Side-chain substitutions in a minibinder against a Pseudomonas Imm42 family immunity protein

The site on this Pseudomonas Imm42 family immunity protein posed a mixed chemical problem. Aromatic and aliphatic side chains lay among carboxylates and exposed peptide groups, so a binder had to cover nonpolar surface while compensating for the water it displaced from polar atoms. All structures and outcomes described here were computed, and none was tested experimentally.

The target sequence was: MSYYNAGKKDSFSVYCSTLAPSFRSGWMTVNLYLDSHLIGVKEEITQIDTFLNMINVKFDNYDLDYADSLRNLDKSTVLSQIEQGYEHSKNWIDSSKIGALFLSLNLTPCLDGDVVVLLMLETTDRVIWRAHDDDVVREIFLPPGYVKNTLNDVINFFSPPKNHD

The 84-residue minibinder began as: MRRRRFRKLYSSEERRNKFLGKLEKEIKKNGEDFTLEDILKYFSPSQFAYQFYQKFLYLKFKDPDITEEEALKKFLKKVFENLR

A model of the two together, with the target as the first chain:
């Protein structure tokens, strides 16, 4: 059994685990911690390579102006707008703007049904979520760039070392 | 307590069986000594199908013209690398 955790569980963290002898199997279970709440299911697995690729898709398509346009909305309104936008355009990735903010969407089977929205704002990362088994919409405000940096730590942990900067 | 399921991905027996058939053909084409059992030892056929279609979504984002067969070959290449 192997595990890896990036970030702080009382803020935002990515907890990666596998029952295989090592992560060399290529499969893992991914859970999130948000404000000490465990998010996701332990019985699902994800291909490590695909998980890392999907992280990059989220940030490659992230629209800072769109996120800023939501800055003054309350947490329930933001979550509702993102969910309704997804329902309207979910027949493929033509909604990449919404899909990027909808962090948990298609990221891993381990988070299927969990709604996690990331607003990367100038002065803070605002994370809004509702767990798949809970009706409560929650939020936390973190240092700007914290979530992306935590996810980059995950990418770096599972990627081979590079010979350049 | 209610657990989430991948309700629209390969929940039907017909779609699962079609996917398994394609998968088995690709395994045999590679001449590898890996079996379907080697690949599925950690998860169900439905879970494996979801993993493939998640990868397929990523690959279509990078190459919108990619076919399912091409995506399956790429997906299995990584799976085989990890089995070795």
């Amino acid at each position: 059994m192997s595990y890896y955790n990036a970030g702080k569980k009382d803020s935002f963290s990515v907890y990666c685990s596998t029952l295989a002898p090592s992560f060399r199997s290529g499969w893992m279970t991914v859970n999130l911690y948000l404000d000490s709440h465990l998010i996701g299911v332990k019985e699902e697995i994800t291909q490590i390579d695909t998980f890392l690729n999907m992280i990059n898709v989220k940030f490659d398509n992230y629209d800072l102006d769109y996120a800023d346009s939501l800055r003054n909305l309350d947490k329930s309104t933001v979550l509702s707008q993102i969910e309704q936008g997804y329902e309207h355009s979910k027949n493929w990735i033509d909604s990449s703007k919404i899909g990027a903010l909808f962090l948990s969407l298609n990221l891993t089977p381990c988070l299927d049904g969990d709604v996690v929205v990331l607003l990367m704002l100038e002065t803070t990362d605002r994370v809004i979520w509702r767990a798949h088994d809970d009706d409560v919409v929650r939020e936390i405000f973190l240092p700007p760039g914290y979530v992306k940096n935590t996810l980059n730590d995950v990418i770096n942990f599972f990627s081979p070392p590079k010979n350049h900067d | 307590m209610r657990r989430r399921r991948f309700r629209k991905l390969y929940s039907s027996e017909e779609r699962r069986n079609k996917f398994l058939g394609k998968l088995e053909k690709e395994i045999k084409k590679n001449g590898e000594d890996f079996t379907l059992e080697d690949i599925l030892k950690y998860f169900s056929p439905s879970q494996f199908a979801y993993q493939f279609y998640q990868k397929f979504l990523y690959l279509k984002f990078k190459d919108p013209d990619i076919t399912e067969e091409e995506a399956l070959k790429k997906f299995l290449k990584k799976v085989f690398e990890n089995l070795r």

Initially, the binder's fourth helix supplied most of the interface, running from target Trp27 and Ile45 past Pro109 to Val57. Its fifth helix lay near target Trp27 and Asp49, and its first touched target Asp112. Each candidate was made from, and compared with, the best design so far, termed the working design.

The candidate R2Y/F75L was far inferior by the score. Binder Phe75 had rested against target Trp27 and Gln47, whereas binder Arg2 had only grazed target His132. Lost aromatic packing was a plausible cause, but the candidate could not be placed reliably on the target.

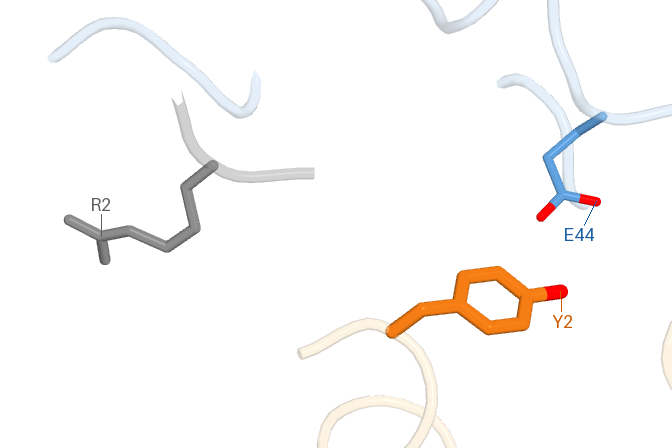
R2Y is shown near target Glu44 with the variant laid onto the earlier pose, the old side chain in gray, the new in orange and the target in blue. Dashes in these pictures mark polar contacts in a single prediction; the text follows the consensus of the predictions, so the two can differ.

With K62E/R84A, computed binding went down. Neither binder residue had touched the target consistently, and the new complex was uncertain, so the contacts offered no explanation. Removing positive charge may have been unfavorable against an acidic site.

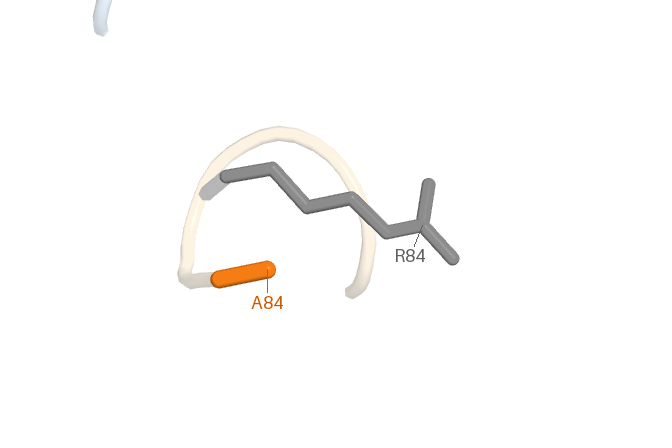
R84A is shown, with no target residue close enough to be drawn.

G21D/Q51N gave a much higher predicted affinity and became the working design. Binder position 21 remained outside the interface. Like the glutamine before it, binder Asn51 hydrogen-bonded to the backbone of target Ile45 and Gln47 and lay against Trp27 and Thr46, although packing against Ile45 was lost. The shorter amide may have made the same bonds at a lower cost in flexibility, but its effect was not separated from that of G21D.

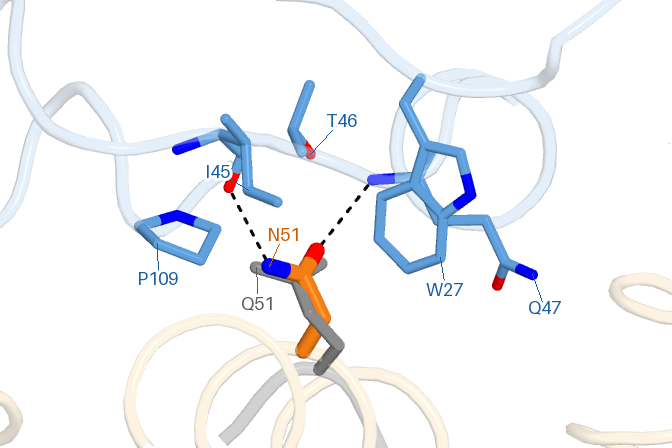
Q51N is shown with target Trp27, Ile45, Thr46 and Gln47.

The modelled interaction got stronger with F48L/Q54N, and both substitutions were retained. Binder Leu48 gave up the phenylalanine's contact with target Trp27. Binder Asn54 kept the hydrogen bond to the backbone of target Asn106, while its packing shifted from target Thr50 and Asn106 to Pro109. Binder Arg4 also gained a salt bridge to target Asp112. A shorter amide may again have fitted the target backbone better.

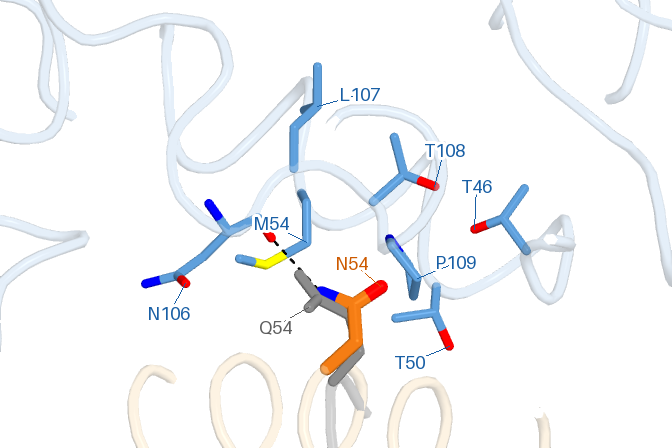
Q54N appears beside target Thr50, Asn106 and Pro109.

R5Q/F61T/N82F was superior by the score and was carried forward. Where binder Arg5 had leaned on target Tyr86, the glutamine hydrogen-bonded to target Tyr86 and Asn106. Binder Thr61 kept contact with target Val57 and exchanged target Asn61 and Trp92 for Asp94, while binder Phe82 covered target Ser25 and Trp27 as the asparagine had. Binder Met1 also gained contacts with target Tyr86, Glu87 and Phe102. The new hydrogen bonds or the added aromatic surface could have accounted for the gain.

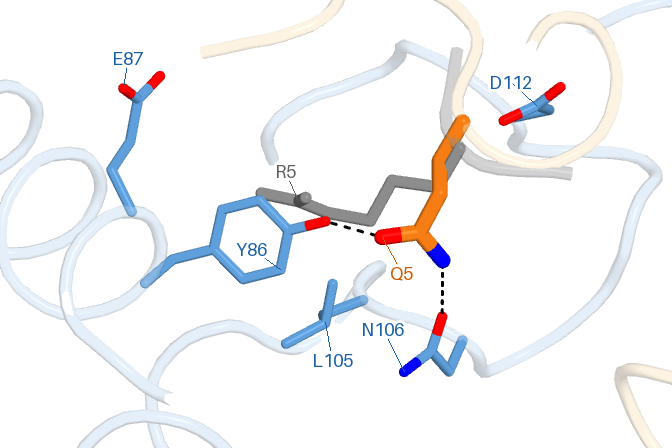
R5Q is drawn with target Tyr86, Asn106 and Asp112.

For R4H/F43V/N51A, computed binding went down sharply. Binder His4 lacked the arginine's salt bridges to target Glu44 and Asp112, and binder Val43 no longer reached target Trp27. Binder Ala51 still touched that ring but had no amide to bond to the target backbone. Any of these losses could have contributed.

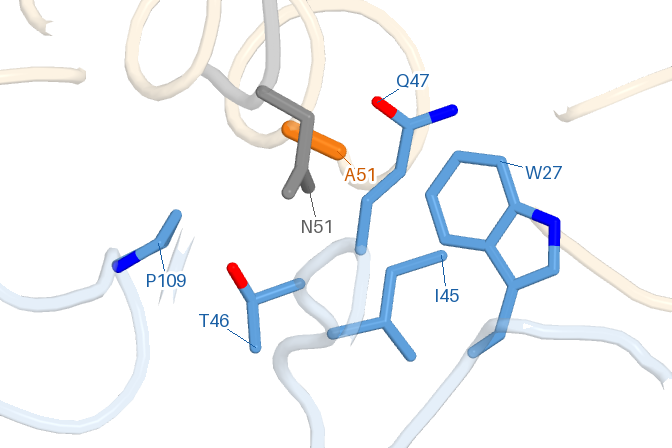
N51A is shown among target Trp27, Ile45, Thr46 and Gln47.

Y50R/Y58K had a much lower predicted affinity. Binder Tyr50 had lain against target Glu44 and Pro109, and binder Tyr58 against target Asn53, Met54 and Val57. No dependable binding arrangement emerged for the candidate, which suggested that flexible cations could not replace both rings, despite the target's acidity.

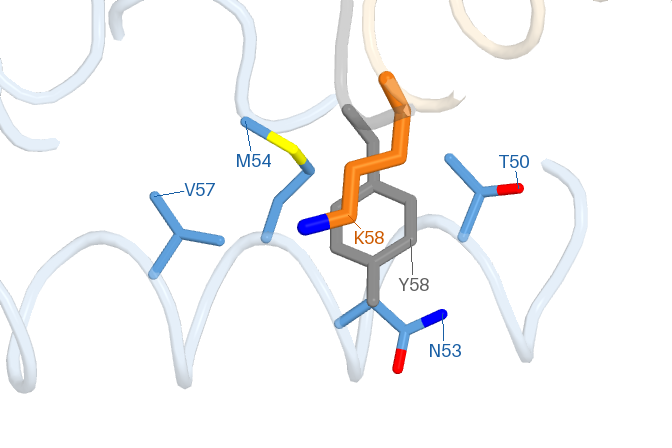
Y58K appears with target Thr50, Asn53, Met54 and Val57.

N54Q/L57V made the modelled interaction weaker. The restored glutamine hydrogen-bonded to target Thr46 and the backbone of Leu107 instead of the backbone of Asn106. Binder Val57 kept the leucine's contact with target Asn106 and added target Ile93. The result was consistent with a preference for asparagine at binder position 54, although the valine may have shared responsibility.

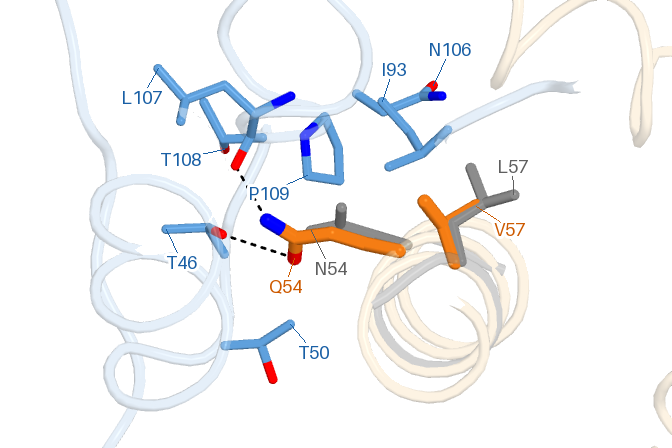
N54Q/L57V is shown with target Thr46, Ile93, Asn106 and Leu107.

The candidate R7L/F75Y/F82I was inferior by the score. Binder position 7 kept its main-chain hydrogen bond to target Asp112, and binder Tyr75 stayed against target Trp27. Binder Ile82, however, lost target Ser25 and only brushed Trp27, perhaps because a branched side chain covered the indole less well than a flat ring.

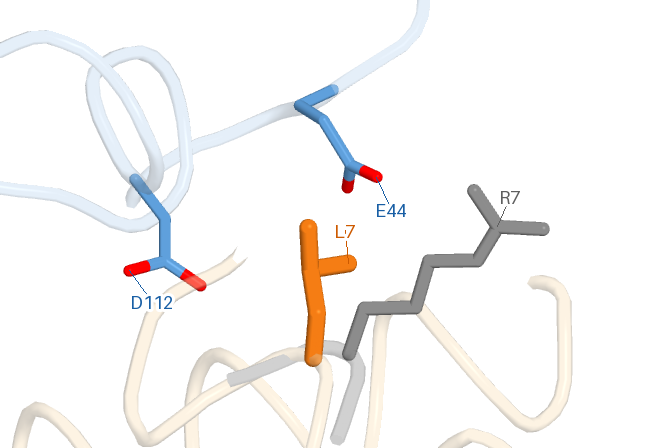
R7L is drawn near target Glu44 and Asp112.

Predicted affinity was lower with N54A/K55R/Y58W. Binder Arg55 replaced the lysine's marginal contacts with hydrogen bonds to target Gln47 and Thr50 and a salt bridge to Asp49. Meanwhile, binder Ala54 lost the bond to target Asn106 and the packing against Pro109, and binder Trp58 missed target Val57. The added polar contacts apparently did not offset these losses.

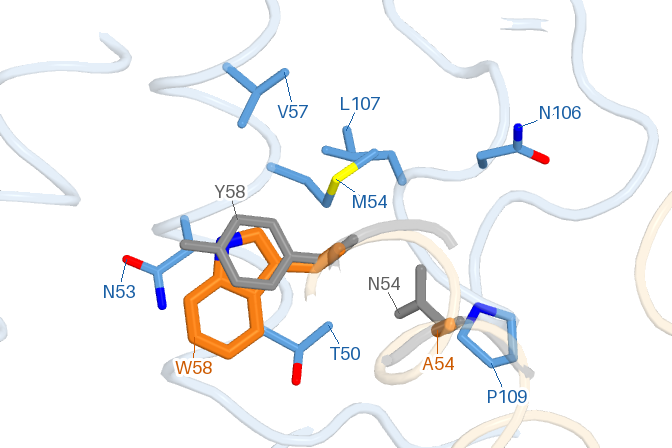
N54A/Y58W is shown with target Asn53, Met54, Val57, Asn106 and Pro109.

With R2M/N51I, the modelled interaction got much weaker. Binder Met2 settled against target Tyr86, Phe102 and Val115, whereas the arginine had scarcely touched the target, and binder Met1 lost its hold on those two rings. Binder Ile51 contacted target Trp27 and Ile45 but made no hydrogen bonds, probably leaving target peptide groups covered without a partner.

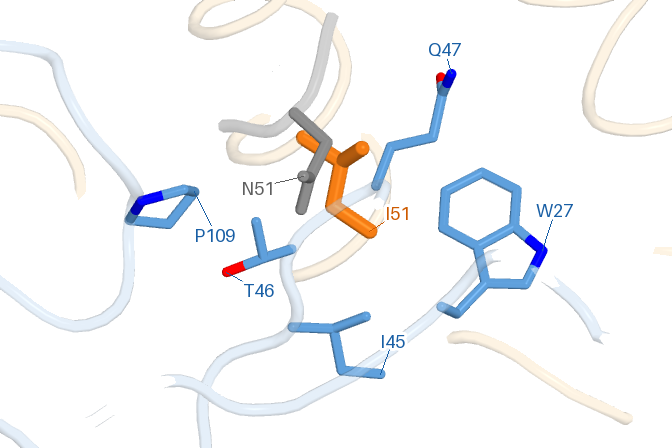
N51I appears among target Trp27, Ile45, Thr46 and Gln47.

L57A/F82R brought computed binding down. Binder Ala57 no longer reached target Asn106, and binder Arg82 kept contact with target Trp27 but not Ser25. Both substitutions removed nonpolar surface, for which a new salt bridge from binder Arg7 to target Glu44 seemingly did not compensate.

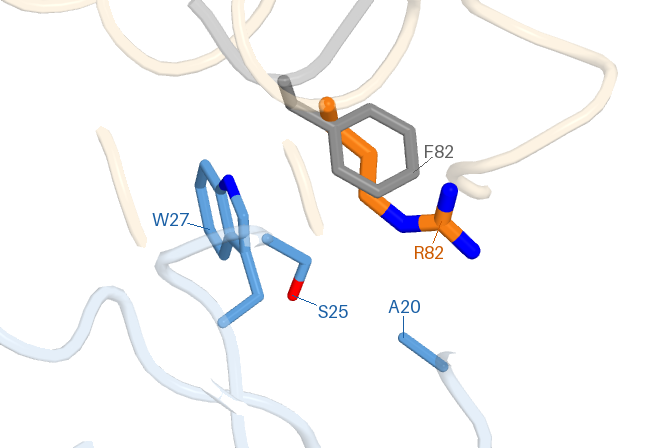
F82R is shown beside target Ala20, Ser25 and Trp27.

M1W/R4M left predicted affinity essentially unchanged and was not adopted. Binder Trp1 lost the methionine's contacts around target Tyr86 and Phe102. Binder Met4 rested on target Asp112 and His132 without the arginine's salt bridges. These terminal interactions therefore seemed dispensable, and the loss of binder Met1 contacts in several inferior candidates was unlikely to explain their decline.

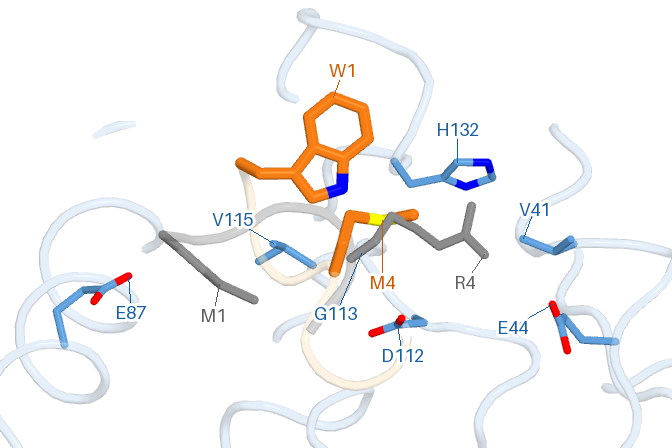
M1W/R4M is drawn with target Glu44, Glu87, Asp112 and His132.

R3K/N51G proved far inferior by the score. Binder Arg3 had formed a salt bridge with target Asp135 and bonded to the target backbone at Gly113, Ala131, His132 and Asp134, whereas the lysine made only glancing contacts. Binder Gly51 lost the asparagine's packing and hydrogen bonds, and may also have destabilized its helix.

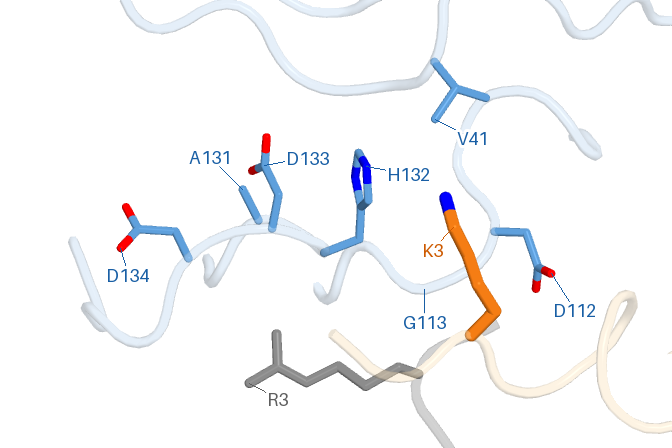
R3K is shown near target Gly113, Ala131, His132 and Asp134.

Computed binding went down for Y50L/N51V/K78T. Binder Leu50 retained target Pro109 but lost Glu44, and binder Thr78 exchanged a salt bridge with target Asp49 for a hydrogen bond to target Gln47. Binder Val51 fitted against target Trp27, Ile45 and Gln47 without bonding to the backbone, again suggesting that packing could not replace the amide. The contacts did not establish why the decline was smaller than in other candidates that removed this asparagine.

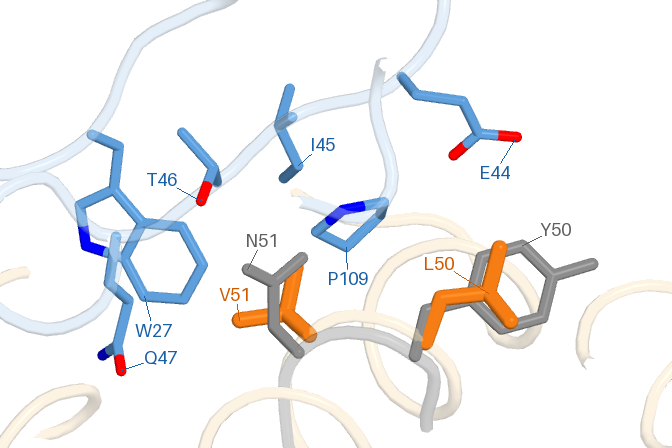
Y50L/N51V appears with target Trp27, Glu44, Ile45, Gln47 and Pro109.

The best design overall thus carried R5Q/G21D/F48L/Q51N/Q54N/F61T/N82F. It was far superior to the starting design by the score, and its interface was predicted with confidence.

Its sequence was: MRRRQFRKLYSSEERRNKFLDKLEKEIKKNGEDFTLEDILKYFSPSQLAYNFYNKFLYLKTKDPDITEEEALKKFLKKVFEFLR

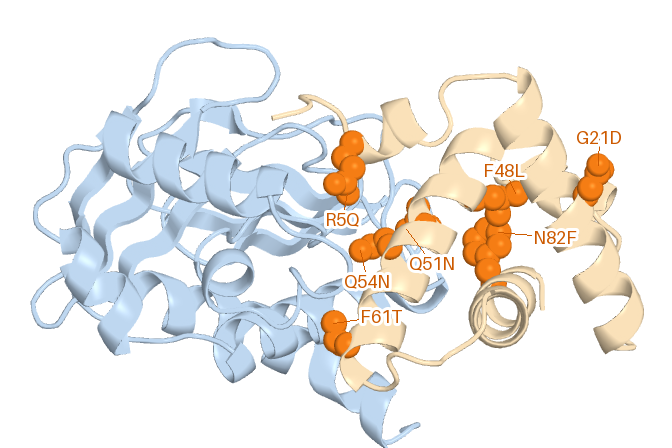
The final complex is shown with the target in pale blue, the binder in pale orange and the side chains that differ from the start as orange spheres.

Because substitutions were always combined, the preferences at individual positions remained inferences. The predictions most consistently favored short amides on the binder's fourth helix: Asn51, bonded to the backbone of target Ile45 and Gln47, and binder Asn54, bonded to that of target Asn106. Around them, they favored aromatic binder residues at positions 43, 75 and 82 against target Trp27, binder Tyr50 over target Pro109, binder Tyr58 over target Met54 and Val57, and binder Leu57 against target Asn106. The favored design also offered target Asp112 the main chain of binder residues 5 to 7, with a neutral hydrogen-bonding side chain at position 5, while binder positions 1 and 4 appeared tolerant. The predictions disfavored nonpolar residues or glycine at binder position 51, lengthening or removing either short amide, and replacing the packing rings with smaller or charged side chains. Additional salt bridges were no assurance of higher predicted affinity.